A phenylalanine on one helix of the target, a DUF1871 domain-containing protein from Salinicoccus, lay where both chains of an antibody Fv met. Every structure and every effect on binding described here came from computation rather than experiment.

Target sequence: MNPEGNVELYRVIENWNPMKEDEDMDYDAEIYDIIAILYDHPSKEDAALGVQSIFEFAFSVRVPLKDIHPMVENAHHIIDIYKS

Starting Fv: VH: QVQLLESGGKLVKPGGSLRLSCAASGFDLDDYHMIWIRQAPGKGLEWISYIDAIIGRIIYADSLMGRFTISRDNAKNSLYLQMNSLRTEDTAVYYCARRGLETEDDDDDDDDFYHWGQGTLVTVSS VL: DIVMTQSPLSLPVTPGEPASISCRSSQSLPDTDGEIWLEWYLQKPGQSPQLLIYLVSNRASGVPDRFSGSGSGTDFTLKISRVEAEDAGVYYCMQLAQKQFTFGGGTKVEIK

Folding the sequences together gives this model.
């Protein structure tokens, strides 16, 4: 894993905010879980389902896949950039 | 054609161990979230454990963690529940169930979003 | 320690009349634009449970439109607009919260 790539991934996920009205919510553990999913699942569809599952278990809320897909695409692109 | 068949339920003494099996047919078990749920005689439903299809995360009911272990064998298309240190309050019908994934942008996968087995009875008594 | 409290415990209903079942969670869920993981199940006599409602208000496939779910926060309701004989059984709510699936205690619906 590239440390600089992981910092950028963290920022992308942190700035993507599916819990729109709760800026005080601490979800650092969930962000690290999402980073792991993004590396483990190069399929956009599988990664998005994994991200959805993390939020369901952490916050009891299903984030619609349509709101997750853009973040996953961006994050996978970042991963691809830092591989080379 | 989707079928879940639980087996292995029997009479066991307190402190004993038992492994339950859930054989899946008509679908690939690793494509679905899998769940164990139990129902004591004359009582309500109680969740036991869950295994996520995508990320493989396993969670257990807090009161049961450490005594029960969920596992799956994709080659045999089977789910297992290993139960240790059994107590009389573990007497119940044990169900396995599957939960479908959210559909992609194509056709719907299946009407069977949830499917439950028929259950297997575990009795814990001296 | 999440508790899901259902009321009433027993509900005798005349066919054709409405029924309403309440479920209250001891854990308040976030008030968000997201969908809350709250489900309703029916267990008919001698059968395994079947899903009726998921994410508070969505009917599962094949469930008649006389079933509807609603609620937010800690209070959730299942309504049957006109009860039929095949609706008899025990109804359970279930919530996913704090990495635990918790069922309510059940409401037995009986046809008078």
């Amino acid at each position: 894993m590239n440390p600089e790539g992981n910092v950028e991934l963290y920022r992308v996920i942190e700035n993507w905010n599916p819990m729109k009205e709760d800026e005080d919510m601490d979800y650092d553990a969930e962000i690290y879980d999402i980073i792991a999913i993004l590396y483990d699942h190069p399929s956009k569809e599988d990664a998005a389902l994994g991200v959805q599952s993390i939020f369901e278990f952490a916050f009891s809320v299903r984030v619609p896949l349509k709101d997750i897909h853009p973040m996953v695409e961006n994050a996978h692109h970042i991963i691809d950039i830092y591989k080379s | 054609q989707v079928q879940l068949l639980e087996s292995g339920g029997k009479l066991v003494k307190p402190g004993g161990s038992l492994r339950l099996s859930c054989a899946a047919s008509g679908f690939d078990l690793d494509d679905y979230h899998m769940i164990w749920i139990r129902q004591a005689p004359g009582k309500g439903l109680e969740w036991i454990s869950y295994i996520d299809a995508i990320i493989g995360r396993i969670i257990y009911a807090d009161s049961l963690m450490g005594r029960f272990t969920i596992s799956r064998d994709n080659a045999k298309n089977s789910l297992y529940l290993q139960m240790n240190s059994l107590r009389t309050e573990d007497t119940a019908v044990y169900y396995c169930a599957r939960r479908g994934l959210e559909t992609e942008d194509d056709d719907d996968d299946d009407d069977d979003f949830y499917h439950w087995g028929q259950g297997t009875l575990v009795t814990v008594s001296s | 320690d999440i508790v899901m409290t259902q009321s009433p415990l027993s509900l005798p209903v005349t066919p054709g009349e409405p029924a309403s079942i309440s479920c209250r969670s001891s854990q308040s869920l976030p008030d968000t634009d997201g969908e809350i993981w709250l489900e309703w199940y029916l267990q008919k006599p001698g059968q395994s449970p079947q899903l009726l409602i998921y994410l508070v208000s969505n009917r599962a496939s094949g469930v008649p439109d006389r079933f509807s779910g609603s609620g937010s926060g800690t209070d959730f309701t299942l309504k049957i607009s006109r009860v039929e004989a095949e609706d008899a059984g025990v109804y359970y709510c279930m919530q996913l919260a704090q990495k635990q699936f918790t069922f309510g205690g059940g409401t037995k619906v009986e046809i008078k």

Binder residues carry the label VH or VL, and unlabelled residues belong to the target. Numbering runs sequentially along each chain.

The phenylalanine, F57, was initially surrounded by VH Y50, VH I59, VL L96, VL K99 and VL F101. Nearby, CDR-H2 covered I37, L49 and G50, while CDR-L1 met the loops carrying M19 and R62. Salt bridges joined VH R57 to D33 and VH E102 to R62.

## Candidate 1: VH E104D

The VH E104D variant was predicted to bind about as well as the starting design, which remained the baseline. In CDR-H3, the glutamate had no steady partner. The shorter aspartate hydrogen-bonded to H69 but also lay near the negatively charged E45, so attraction and repulsion may have cancelled.

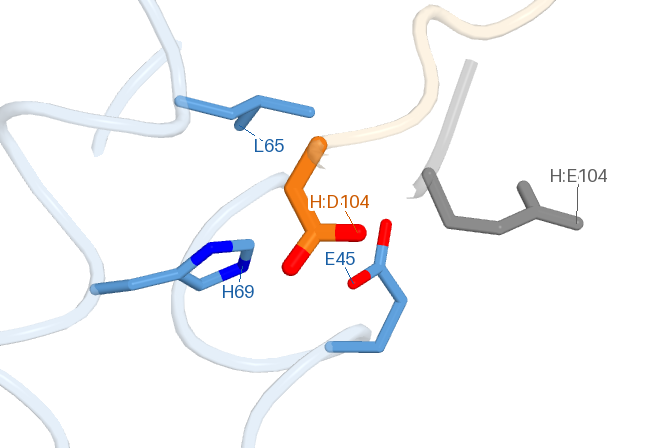
VH E104D near E45, L65 and H69, with the old binder laid onto the new pose, the old side chain gray, the new one orange and target residues blue. Here and below, any dashes link polar atoms that lie close in one sampled model; the text follows the consensus of the predictions, so the two can differ.

## Candidate 2: VH I54T

VH I54T, in CDR-H2, gave a worse predicted binder and was dropped. The isoleucine had rested against D46, L49 and G50. A smaller, more polar threonine might cover that helical surface less well, but the variant could not be placed reliably, so no new contacts supported this explanation.

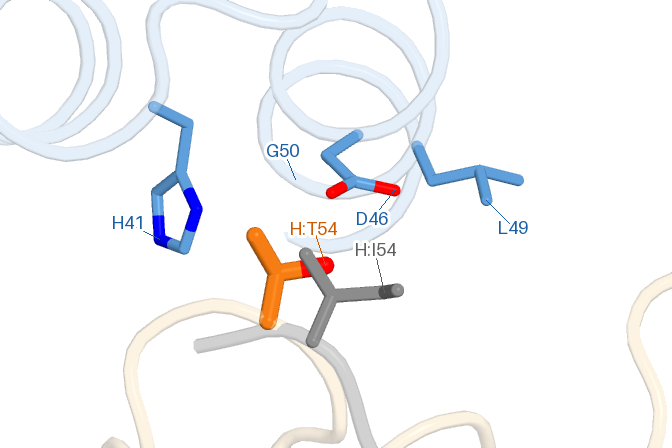
VH I54T beside H41, D46, L49 and G50.

## Candidate 3: VL G34Y

Within CDR-L1, VL G34Y greatly increased predicted affinity and became the baseline. Glycine, lacking a side chain, had only grazed V61 and R62. Tyrosine reached P18, V63 and P64 and hydrogen-bonded to D67. VL P30 also gained V61, although VL T32 lost M19. Proline and valine offer nonpolar surfaces to an aromatic ring, and covering them probably drove the gain.

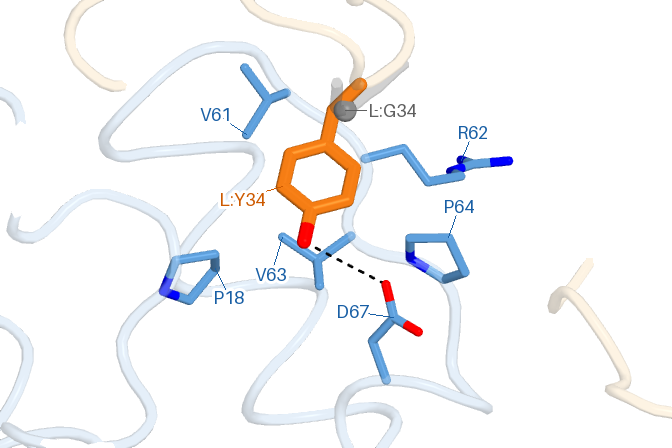
VL G34Y among P18, V61, R62, V63, P64 and D67.

## Candidate 4: VH D52W

With VH D52W, the Fv was expected to bind more tightly than the baseline, and the substitution was kept. This CDR-H2 aspartate had hydrogen-bonded to S53, whereas tryptophan lay along G50, S53, target I54 and F57. Small residues such as glycine and serine leave room on a helix for a broad ring, which plausibly outweighed the lost bond.

Around it, VH I55 traded I37 for G50, VH I54 lost L49, and VH E102 gained contact with P64 and a hydrogen bond to the L65 backbone.

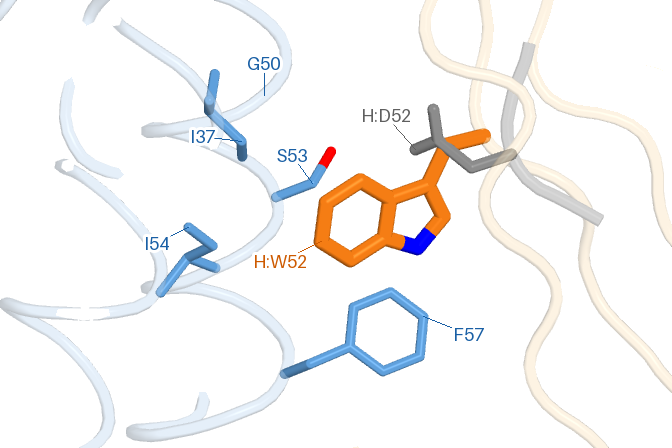
VH D52W with target residues I37, G50, S53, I54 and F57.

## Candidate 5: VH I55P + L101F, VL L29I + Y34T

The computed effect of VH I55P + VH L101F + VL L29I + VL Y34T on binding was negative, so the baseline stood. VH P55 touched target I54 instead of H41 and G50. VL T34 met M19 and V61, giving up the tyrosine's contacts with P18 and R62 through P64. In CDR-H3, VH F101 firmed up a marginal contact with L49, while in CDR-L1, VL I29 lost a faint one with S60.

The whole Fv also moved, drawing VH W52 toward E56 and VH Y50 off F57. No single substitution could be blamed.

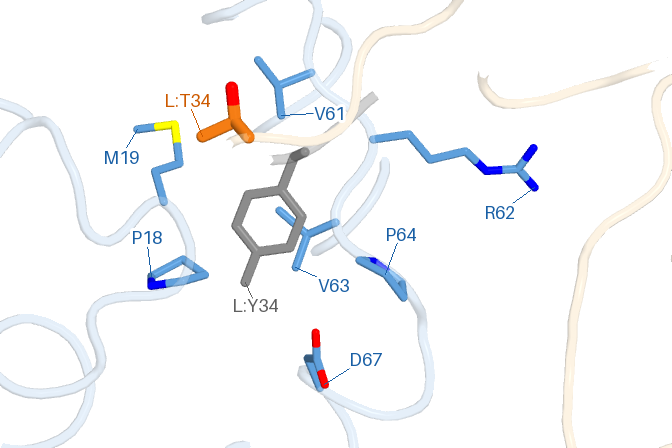
VL Y34T with P18, M19, V61 through P64, and D67.

## Candidate 6: VH D107L

With VH D107L, predicted affinity stayed about where it was, and the baseline was retained. Neither side chain at this CDR-H3 position engaged the target steadily, so the leucine presumably had nothing to bury itself against. VH E104 lost a hydrogen bond to H69 that it had acquired by then, at no evident cost.

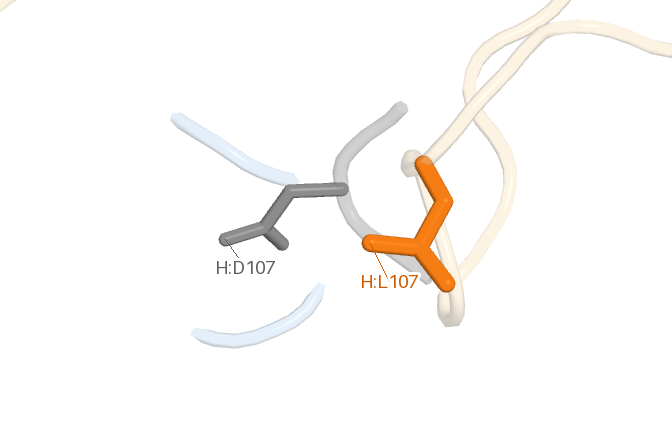
VH D107L, with the old binder laid onto the new pose and no target residue close enough to draw.

## Candidate 7: VH A53V + E104D, VL T32G + K99Q

The VH A53V + VH E104D + VL T32G + VL K99Q variant was predicted to bind better and became the baseline. In CDR-L3, VL K99 had leaned on F57 and shared a backbone hydrogen bond with it. Glutamine gave up the packing but hydrogen-bonded to the F57 backbone and, through its own backbone, to S60. A neutral amide suits exposed peptide groups, which may have helped.

VH D104 engaged H69 as the glutamate had. VH V53 in CDR-H2, like the alanine, had no steady partner, and VL G32 in CDR-L1 lost slight contacts with M19 and V61. As the Fv shifted, VH W52 left G50 and target I54 to pack against and hydrogen-bond to E56, VH I54 reached H41, and VH Y50 left F57. The credit belonged to the set as a whole.

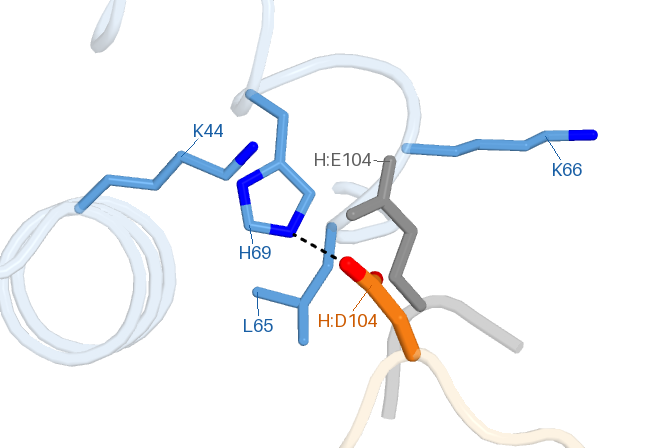
VH E104D near K44, L65, K66 and H69.

## Candidate 8: VH T103F

VH T103F, in CDR-H3, was modelled as roughly neutral and was not kept. Threonine had brushed L65, while phenylalanine settled against L49. The neighbouring VH E102 lost its hydrogen bond to Q52, perhaps offsetting the added nonpolar contact.

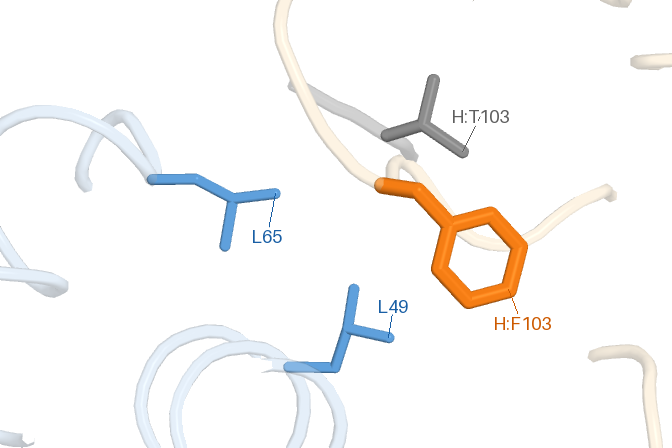
VH T103F beside L49 and L65.

## Candidate 9: VL D31K

Within CDR-L1, VL D31K left predicted affinity essentially unaltered, and the baseline stood. Neither residue held a steady target contact, which probably explained why a charge reversal was tolerated. Elsewhere VH I54 regained L49 and VH R99 formed a salt bridge with E56, without apparent benefit.

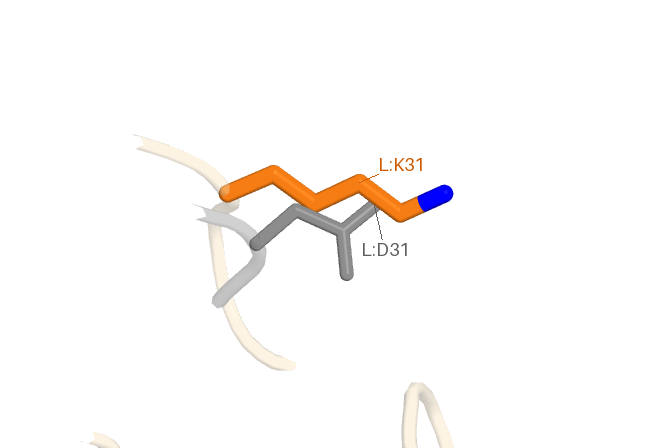
VL D31K, with no target residue near enough to show.

## Candidate 10: VH L101Y

The Fv with VH L101Y was expected to bind less tightly than the baseline and was set aside. Both side chains lay against L49, but with tyrosine the adjacent VH E102 lost its salt bridge to R62. The bulkier ring may have disturbed CDR-H3 while finding no new partner of its own.

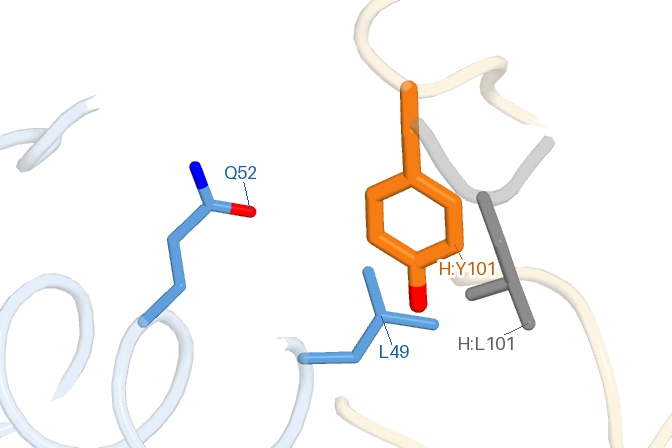
VH L101Y beside L49 and Q52.

## Candidate 11: VH I55Q

Against the baseline, VH I55Q was computed to be unfavourable for binding and was dropped. By then this CDR-H2 isoleucine spanned I37, G50, S53 and target I54. Glutamine kept only S53 and target I54, although VH I54 picked up D46. A flexible, polar side chain probably fitted this largely nonpolar patch less well than a branched hydrocarbon.

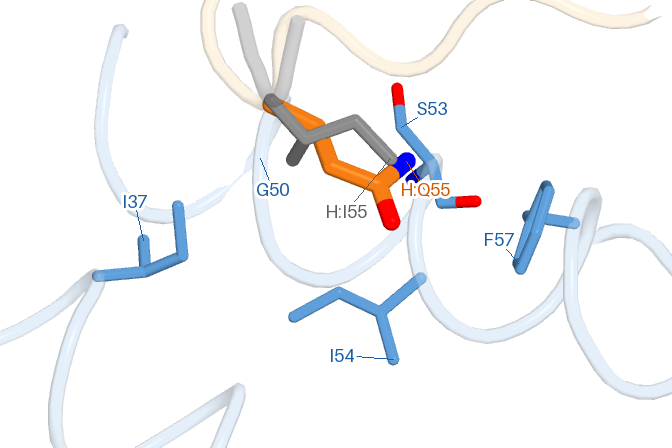
VH I55Q with target residues I37, G50, S53, I54 and F57.

## Candidate 12: VL Y34L

With VL Y34L, modelled affinity held about level, so tyrosine stayed. In this baseline the ring lay on M19 and V61, whereas leucine covered V61 and V63. This suggested that nonpolar bulk could serve without a ring or hydroxyl. However, new salt bridges from VL D33 to K20 and from VL E35 to R62 might have masked a loss.

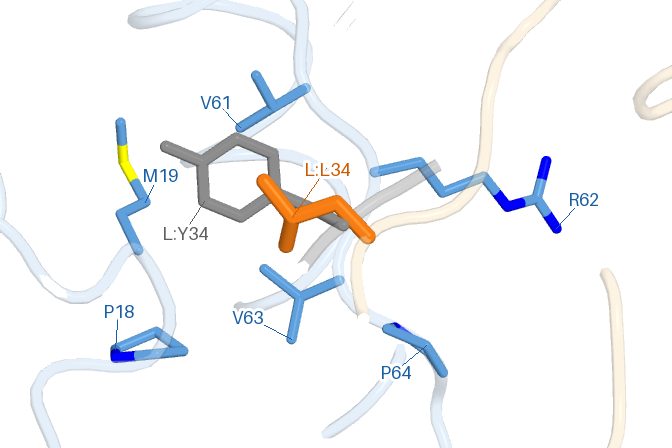
VL Y34L among P18, M19 and V61 through P64.

## Candidate 13: VH R57K + R99N, VL P30R + L96I

The VH R57K + VH R99N + VL P30R + VL L96I variant was predicted to bind worse and was discarded. In CDR-H2, VH K57 still touched F57 but lacked the arginine's salt bridge to D33, despite carrying the same charge. In CDR-L1, VL R30 lost the proline's contact with V61. VH N99 removed a positive charge near R62 from CDR-H3, and VL I96 in CDR-L3 kept S60.

The pose moved too, bringing VH H33 into a hydrogen bond with E56 but placing VH D31 near the like-charged D46 and separating VH E102 from Q52, R62 and L65. The losses probably outweighed the gains, though their individual causes remained unresolved.

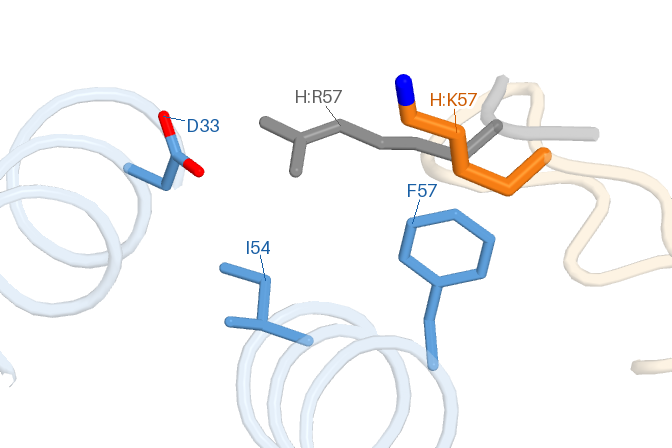
VH R57K with target residues D33, I54 and F57.

## Candidate 14: VH W52M + I54R + I55F, VL Q99M

VH W52M + VH I54R + VH I55F + VL Q99M gave a weaker predicted binder and was not carried forward. VH R54 exchanged H41 and G50 for a salt bridge with D46. VH F55 spread over I37, H41, D46, L49 and G50, leaving S53 and target I54. Meanwhile VH M52 retained F57 but lost S53 and E56, and VL M99 lay against F57 without the bond to S60.

Among other rearrangements, VH E102 again lost its salt bridge to R62. The new contacts apparently failed to replace the old, but no substitution was isolated.

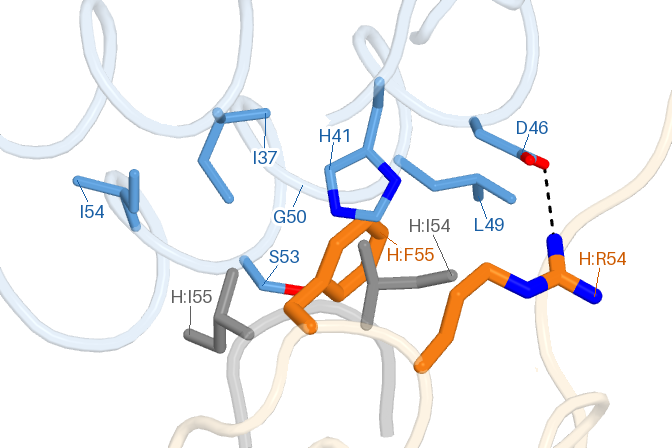
VH I55F + VH I54R with target residues I37, H41, D46, L49, G50, S53 and I54.

## Candidate 15: VL Q99H

Within CDR-L3, VL Q99H decreased predicted affinity, so glutamine remained. Histidine preserved the hydrogen bond to the F57 backbone but lost the one to S60. Because that bond came from the binder's backbone, the stiffer ring may have acted by changing how the loop sat.

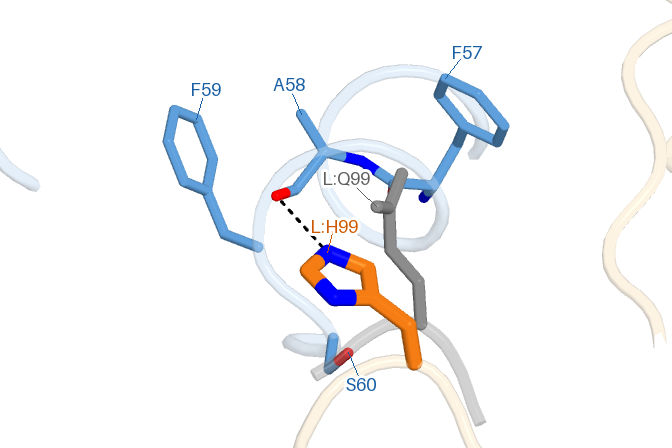
VL Q99H beside F57, A58, F59 and S60.

## The resulting design

Candidate 7 was the best overall and was predicted to bind far better than the start, with a confidently modelled interface. It carried VH D52W + A53V + E104D and VL T32G + G34Y + K99Q.

Final Fv: VH: QVQLLESGGKLVKPGGSLRLSCAASGFDLDDYHMIWIRQAPGKGLEWISYIWVIIGRIIYADSLMGRFTISRDNAKNSLYLQMNSLRTEDTAVYYCARRGLETDDDDDDDDDFYHWGQGTLVTVSS VL: DIVMTQSPLSLPVTPGEPASISCRSSQSLPDGDYEIWLEWYLQKPGQSPQLLIYLVSNRASGVPDRFSGSGSGTDFTLKISRVEAEDAGVYYCMQLAQQQFTFGGGTKVEIK

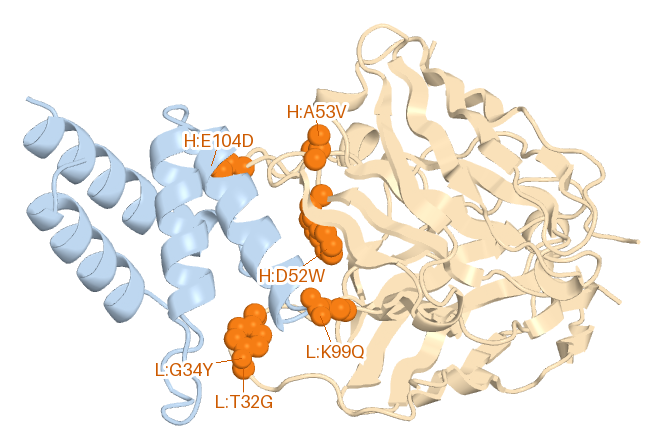
The whole final complex, with the target pale blue, the binder pale orange and side chains that differ from the start as orange spheres.

Along the helix from G50 to F57, the predictions favoured nonpolar cover from a broad ring at VH 52 and isoleucines at VH 54 and VH 55. Beside the V61 loop they favoured bulk at VL 34, where tyrosine and leucine served about equally. Glutamine at VL 99 was preferred to histidine for hydrogen bonding around F57 and S60, and leucine at VH 101 to tyrosine against L49.

The favoured design also paired VH E102 with R62 and VH R57 with D33. These salt bridges were lost only in weaker predicted binders, although neither residue was substituted alone. The predictions argued against polar replacements for the CDR-H2 isoleucines and against bulk that unsettled VH E102, and they offered no reward for single substitutions at positions out of the target's reach.